Student: How does this antibody Fv sit on its target, an ACT domain-containing protein from Actinomycetes?

Target: MSLGVAEPDLDVPDCDGPDGDVPERAGRTVTVFTARVVETRGLLARIAVQLNPYDVRELALSLEDNQLQVTVEGNGFDANRVAARLDKIVGVLDVTYS

Starting design: VH: EVQLEQSGAELMKPGASVKISCKATGYTYTPNDAEWIKQRPGHSLEWIGEIFVDNEEPYYNEKVKGKVTFTADASSNTAYMQLSSLTSEDSAVYYCARDHSQEDYWGQGTTLTVSS VL: DIELTQSPATLSVTPGDSVSLSCRASQSIDLVLHWYQQKSHESPRLLIKYASISLSGIPSRFSGSGSGTDFTLSINSVETEDFGVYFCQQDIEYPFTFGGGTKLDIK

Predicted complex (target, then binder):
């Protein structure tokens, strides 16, 4: 039943990518992580603990839609590392980010 | 089903270098985070560090600083660990592992023996 | 580094006994404590994640409890296949660390 993986809208991703010029200059990066969830008991607590090192701007967990969305804001964090931490949480699956 | 296949046992002399491989195969999801663990005979498990196979971003336990180098090849889904300036303290079984929310995957281990 | 101290170092039991294995962390790790089993000449196998959550396929006789700094792995009615070494591990903070292990000997 947890088929609710929706590709994030193709809305313009960000404003740090002008005309093929210089890219990842200074400034804070905002990354949105999306995952499917399959378990409810204790899940929120597990998610919160694993996100403590990061500046979480928004966290949305819908058990009805089996979906997790986390917005992390920061300077120079490694999105793969955040995704790996989320992927190791019992009940969190199919982690992607944009 | 994901399987982690490690390269074979190595017999090395002190001062040499060795590179151990860990290839992930299978058609199910393979976690991007490859971890390396050392186990000397009769000792506990020691976490050496990790590498993300898709971008080769490593993290090393401070205790192995200068001893170990991680690399990876995303096209073959293979992680590598190189140990340099080998001593008898490096004699151990080395495991690679990848886990995710529902299961963990461990390689079969690679035995390294360093003797004169 | 977060140190995990396991006790006892060795536990000798008769099949059918129930046992508890202890893991104590040097600082709070909330519930981010995992239990592994390693049988002789095998790779470790993850049994319990986040103190109390059994992975798929793990026999129900294994259960975990605890939070903060004190954690317990319980095995109800030990079977001969349970012989081996049990390790706890934390991955809340780098570097990730393992406990020293508890050897479960089947008499």
């Amino acid at each position: 039943m947890s088929l609710g993986v929706a590709e994030p809208d193709l809305d313009v991703p960000d404003c740090d990518g002008p005309d093929g010029d210089v890219p990842e200059r200074a400034g804070r990066t905002v990354t949105v992580f999306t995952a499917r969830v399959v378990e409810t008991r204790g899940l929120l607590a597990r998610i919160a603990v694993q996100l403590n090192p990061y500046d979480v701007r928004e966290l949305a967990l819908s058990l009805e839609d089996n979906q997790l969305q986390v917005t992390v804001e920061g300077n120079g964090f490694d999105a793969n590392r955040v995704a790996a931490r989320l992927d190791k949480i019992v009940g969190v699956l199919d982690v992607t980010y944009s | 089903e994901v399987q982690l296949e490690q390269s074979g046992a190595e017999l090395m002399k002190p001062g040499a270098s060795v590179k151990i491989s860990c290839k992930a195969t299978g058609y199910t999801y393979t976690p991007n985070d490859a971890e390396w663990i050392k186990q000397r005979p009769g000792h506990s498990l020691e976490w050496i560090g990790e590498i993300f196979v898709d971008n080769e971003e490593p993290y090393y336990n401070e205790k192995v600083k200068g001893k170990v180098t991680f690399t990876a090849d995303a096209s073959s889904n293979t992680a590598y660990m190189q140990l340099s300036s080998l001593t008898s303290e490096d004699s151990a079984v080395y495991y690679c592992a990848r886990d995710h929310s529902q299961e963990d995957y461990w390689g079969q281990g690679t035995t390294l023996t360093v003797s004169s | 580094d977060i140190e995990l101290t396991q006790s006892p170092a060795t536990l000798s039991v008769t099949p059918g006994d129930s046992v508890s294995l202890s893991c104590r962390a040097s600082q709070s790790i909330d519930l981010v404590l995992h239990w592994y089993q390693q049988k002789s000449h095998e790779s470790p196998r993850l049994l319990i994640k986040y103190a109390s959550i059994s992975l798929s396929g793990i026999p129900s006789r294994f259960s975990g409890s605890g939070s903060g700094t004190d954690f317990t792995l319980s095995i109800n009615s030990v079977e001969t296949e349970d012989f081996g070494v049990y390790f706890c591990q934390q991955d809340i903070e780098y570097p990730f660390t393992f406990g020293g292990g508890t050897k479960l000997d089947i008499k």

Tutor: Structures and binding effects here are computed, with no experimental measurements. Binder residues carry HC or LC (heavy or light chain), numbered sequentially; all others are the target's. HC Asp33 and HC Glu35 form salt bridges with helical Lys88, HC Phe52 rests against Asn80, Arg81 and Ala84, and LC Tyr50 covers Arg46, Gln50, Ile89 and Val90. Each step is compared with the template, the best design so far.

Student: Weaker or stronger with LC leucine 31 to aspartate and LC lysine 49 to glutamate?

Tutor: Predicted far weaker. In the template, LC Leu31 in CDR-L1 grazes Arg46, while framework LC Lys49 hydrogen-bonds to the Lys88 backbone and touches Val90. The variant has no reliable pose, but glutamate cannot donate that bond, which may matter.

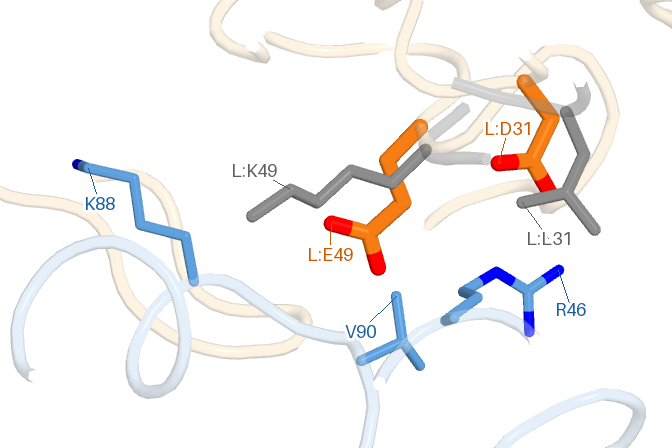
LC lysine 49 to glutamate and LC leucine 31 to aspartate near Arg46, Lys88 and Val90, with old side chains gray, new ones orange and target residues blue. Here and below, any dashes link polar atoms that lie close in one sampled model; the description keeps to bonds found in a majority of the models.

Student: Would you order HC aspartate 33 to leucine, LC valine 32 to glutamate, LC tyrosine 50 to alanine and LC phenylalanine 96 to tyrosine?

Tutor: Yes; predicted binding improves, making this the template. LC Glu32 gains a hydrogen bond to Gln50, as does LC Tyr96 in CDR-L3 to Lys88. These may offset the salt bridge lost at HC 33 in CDR-H1 and the shrinking of LC 50 in CDR-L2, which keeps only Arg46. No substitution earns the credit alone.

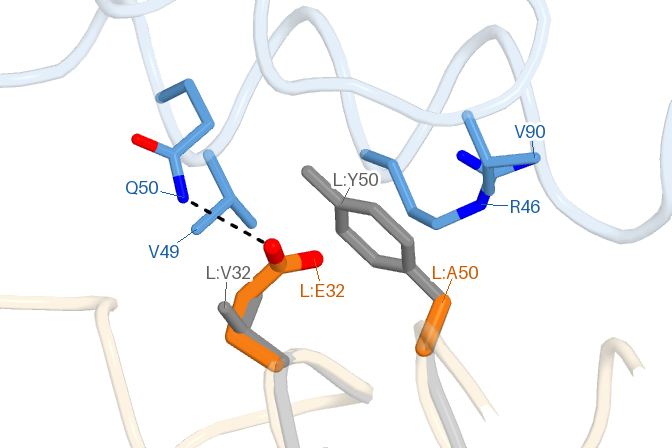
LC tyrosine 50 to alanine and LC valine 32 to glutamate near Arg46, Val49 and Gln50, the old binder laid onto the new pose.

Student: Keep or cut HC glutamate 50 to tyrosine with LC glutamate 93 to arginine?

Tutor: Cut; modelled binding worsens. HC 50 in CDR-H2 trades its salt bridge with Arg81 for a hydrogen bond, probably a poorer match for that positive charge. LC 93 makes no lasting contact either way.

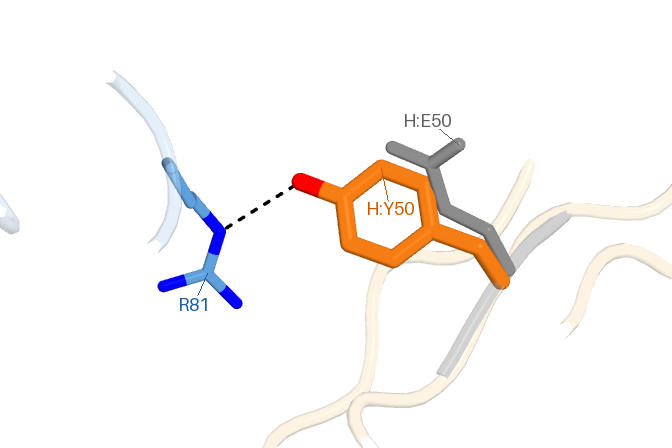
HC glutamate 50 to tyrosine beside Arg81.

Student: Weaker or stronger with HC leucine 33 to tyrosine, HC tyrosine 59 to glutamate, HC serine 101 to phenylalanine and LC aspartate 91 to tyrosine?

Tutor: Predicted weaker. HC Tyr33 bonds to Asp87, HC Glu59 pairs with Arg81, and LC Tyr91 makes a backbone bond to Gln50. But HC 101 in CDR-H3 exchanges hydrogen bonds to the backbone of Asp87, Ile89, Gly91 and Val92 for nonpolar contact, possibly outweighing those gains.

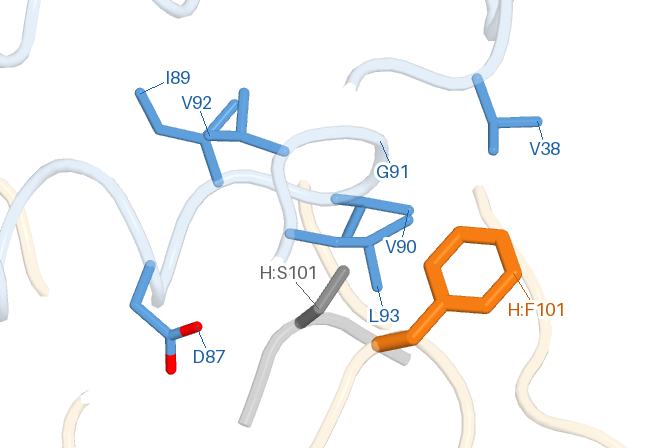
HC serine 101 to phenylalanine near Val38, Asp87 and the Ile89–Leu93 loop.

Student: Is HC phenylalanine 52 to isoleucine with LC isoleucine 92 to leucine worth ordering?

Tutor: Yes; it is expected to bind better and becomes the template. HC Ile52 in CDR-H2 keeps Asn80 and Arg81 but leaves Ala84, which HC Leu33 now meets. HC Glu57 and HC Pro58 gain backbone bonds to Arg81, so perhaps the smaller side chain lets the loop settle. LC 92 keeps the same contacts.

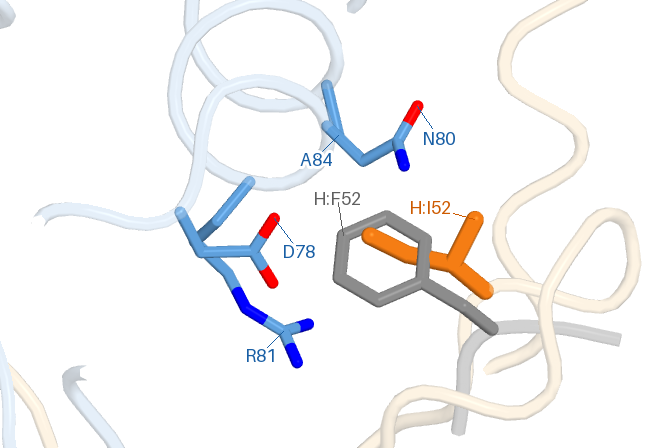
HC phenylalanine 52 to isoleucine near Asn80, Arg81 and Ala84.

Student: Your call on HC leucine 33 to phenylalanine with LC tyrosine 96 to glycine?

Tutor: Indifferent; computed binding is flat, so the template stays. HC Phe33 reaches beyond Ala84 to Asp87 and Lys88. LC 96 loses its bond to Lys88, but HC Glu35 and HC Glu50 pair with that lysine, perhaps compensating.

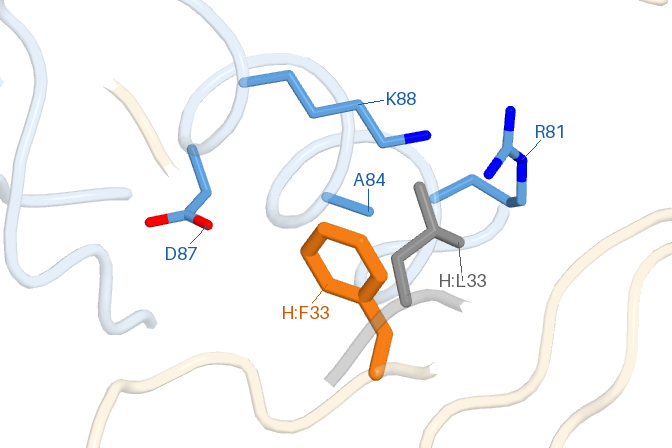
HC leucine 33 to phenylalanine near Ala84, Asp87 and Lys88.

Student: Weaker or stronger with HC serine 101 to glycine and LC tyrosine 94 to arginine?

Tutor: Far weaker in the prediction, with a shifted pose. HC Gly101 lacks serine's hydroxyl and loses the bonds to the target backbone. LC 94 in CDR-L3, formerly just brushing Arg81, now puts a positive charge beside it. Either could hurt.

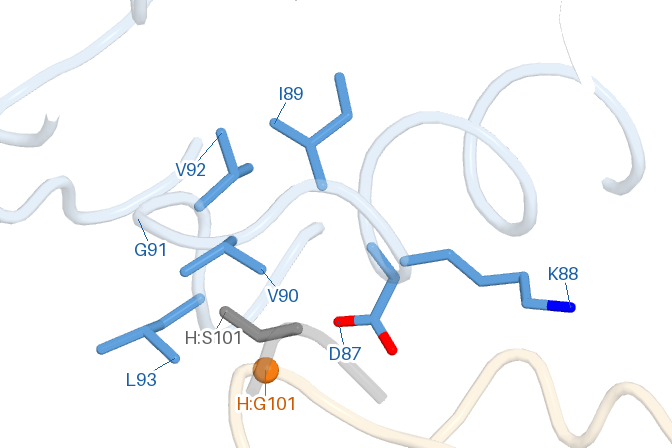
HC serine 101 to glycine beside the stretch from Asp87 to Leu93.

Student: Should I order HC leucine 33 to glycine with LC serine 52 to glycine?

Tutor: Predicted binding is about the same, so the template stands. HC 33 lets go of Ala84, suggesting that contact is dispensable, while LC 52 in CDR-L2 only skims Arg41 either way.

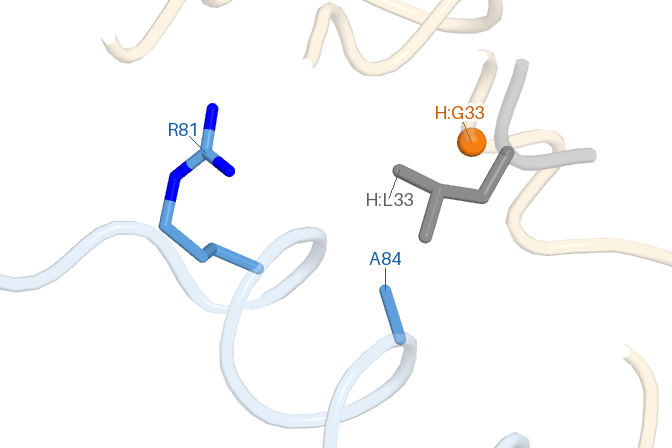
HC leucine 33 to glycine near Arg81 and Ala84.

Student: Keep or cut HC leucine 33 to tryptophan with LC alanine 50 to leucine?

Tutor: Cut; modelled binding falls sharply. The template's residues lie against Ala84 and Arg46 respectively. Both replacements are larger, so crowding is conceivable, but without a trustworthy pose the contacts cannot explain it.

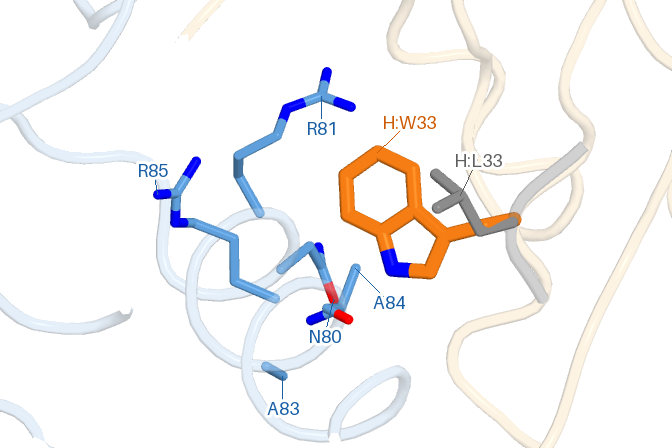
HC leucine 33 to tryptophan near Arg81 and Ala84, the variant laid onto the template's pose.

Student: Weaker or stronger with HC glutamate 57 to lysine and LC glutamate 32 to glutamine?

Tutor: Predicted weaker. HC Lys57 in CDR-H2 removes a like-charge pairing with Asp78 and keeps the backbone bond to Arg81. LC Gln32 in CDR-L1 retains Val49 but loses Arg46 and the Gln50 hydrogen bond, plausibly the greater cost.

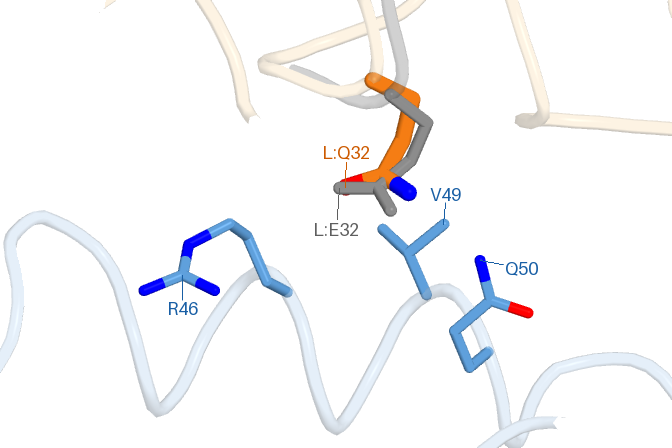
LC glutamate 32 to glutamine near Arg46, Val49 and Gln50.

Student: Would you order HC isoleucine 52 to leucine, HC histidine 100 to aspartate, LC glutamate 32 to valine and LC tyrosine 96 to phenylalanine?

Tutor: No; expected binding drops greatly. HC Leu52 keeps the same partners, but hydrogen bonds vanish from HC 100 to Asp87, LC 32 to Gln50 and LC 96 to Lys88. HC Asp100 also brings acid near acid. The blame cannot be divided.

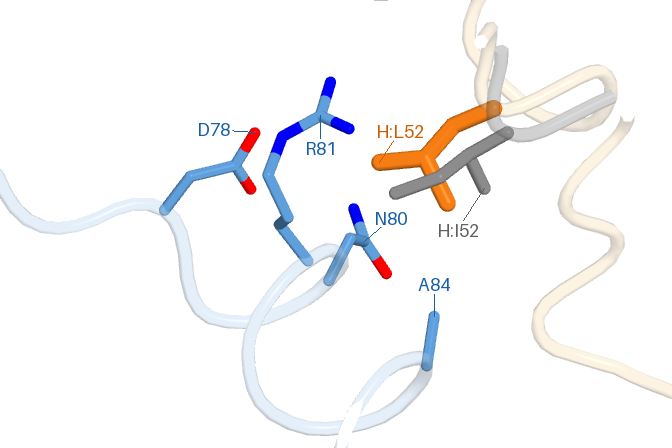
HC isoleucine 52 to leucine near Asn80 and Arg81.

Student: Your call on HC proline 31 to phenylalanine with LC lysine 49 to leucine?

Tutor: Cut; computed binding is far worse. HC 31 in CDR-H1 leaves Asp87 and spreads onto Asn80, Val95 and Tyr97. LC Leu49 touches Val90 but cannot bond to the Lys88 backbone. That again suggests lysine matters there, though it is never changed alone.

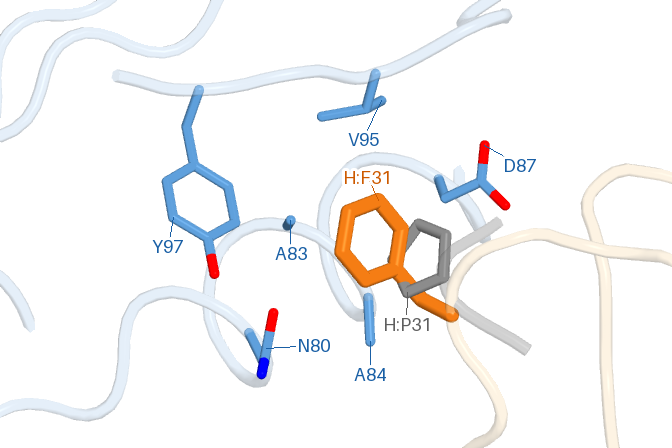
HC proline 31 to phenylalanine near Ala83, Ala84, Val95 and Tyr97.

Student: Weaker or stronger with HC leucine 33 to threonine and LC leucine 31 to tryptophan?

Tutor: Neither, by prediction, so the template holds. HC Thr33 loosens contact with Ala84, and LC 31 moves from Arg46 to Ala45 and Val49, apparently an even exchange of packing.

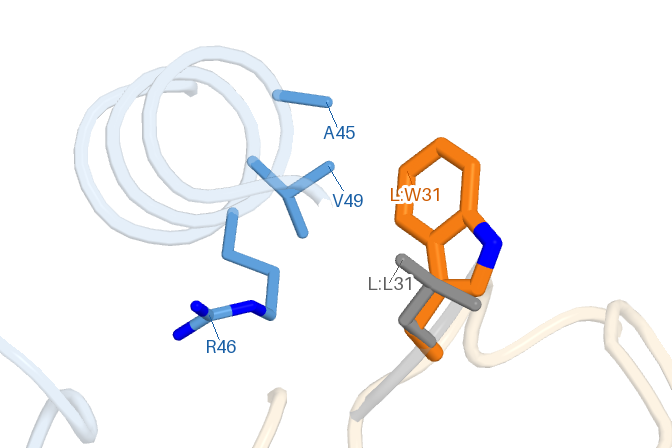
LC leucine 31 to tryptophan near Ala45, Arg46 and Val49.

Student: Is HC glutamate 57 to alanine with HC histidine 100 to serine worth ordering?

Tutor: Yes; predicted binding improves, and this becomes the template. HC Ala57 keeps the backbone bond to Arg81 without a negative charge near Asp78. HC Ser100 in CDR-H3 gives up histidine's bond to Asp87, while HC Glu35 gains a salt bridge with Lys88. Relieved repulsion may contribute, but neither substitution is isolated.

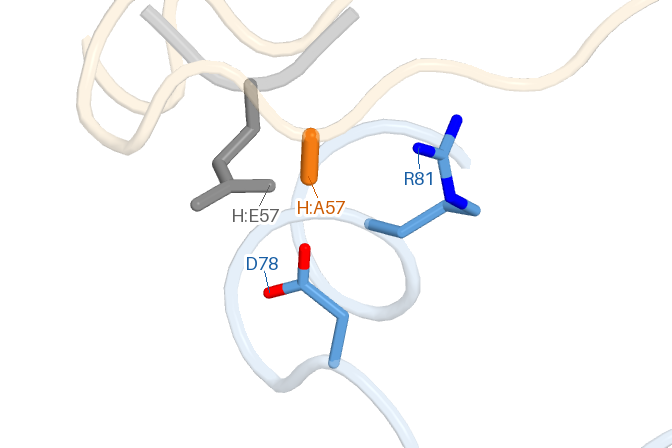
HC glutamate 57 to alanine near Asp78 and Arg81.

Student: Keep or cut HC proline 58 to phenylalanine with LC aspartate 30 to isoleucine?

Tutor: Cut; modelled binding worsens. HC Phe58 in CDR-H2 reaches Pro18 and takes over the backbone bond to Arg81 from HC Ala57. LC Ile30 in CDR-L1 sits more firmly on Val49. These contacts don't explain the drop.

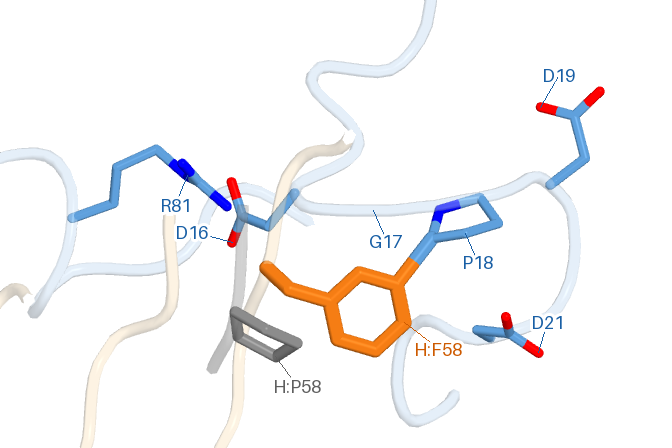
HC proline 58 to phenylalanine near Pro18 and Arg81.

Student: Which design comes out best?

Tutor: It carries HC Leu33, Ile52, Ala57 and Ser100 with LC Glu32, Ala50, Leu92 and Tyr96. It is predicted to bind far better than the start, with a confidently modelled interface.

Final design: VH: EVQLEQSGAELMKPGASVKISCKATGYTYTPNLAEWIKQRPGHSLEWIGEIIVDNEAPYYNEKVKGKVTFTADASSNTAYMQLSSLTSEDSAVYYCARDSSQEDYWGQGTTLTVSS VL: DIELTQSPATLSVTPGDSVSLSCRASQSIDLELHWYQQKSHESPRLLIKAASISLSGIPSRFSGSGSGTDFTLSINSVETEDFGVYFCQQDLEYPYTFGGGTKLDIK

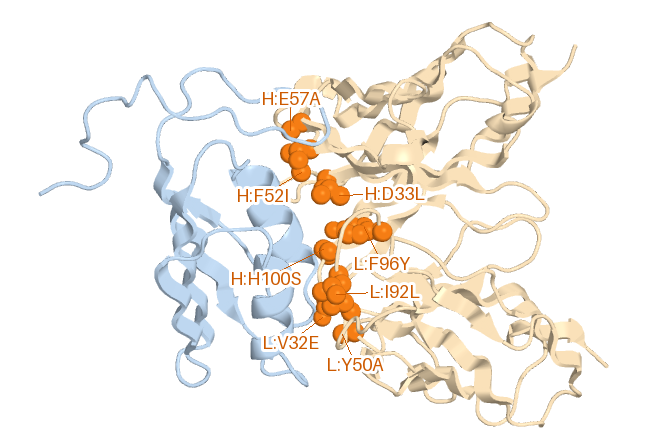
The final complex, target pale blue and binder pale orange, with side chains that differ from the start as orange spheres.

Student: So what does this target want?

Tutor: With the caution that substitutions always come in groups, the predictions favor acidic partners for its positive residues: HC Glu50 for Arg81, and HC Glu35 and HC Asp99 for Lys88. They favor hydrogen bonds from HC Ser101 and LC Lys49 to the backbone around Asp87–Val92, and between LC Glu32 and Gln50. Modest nonpolar side chains suit HC 52, LC 50 and LC 92, while HC 33 tolerates glycine through phenylalanine. They disfavor negative charge near Asp78 or Asp87, positive charge beside Arg81, and trading backbone hydrogen bonds for extra nonpolar bulk.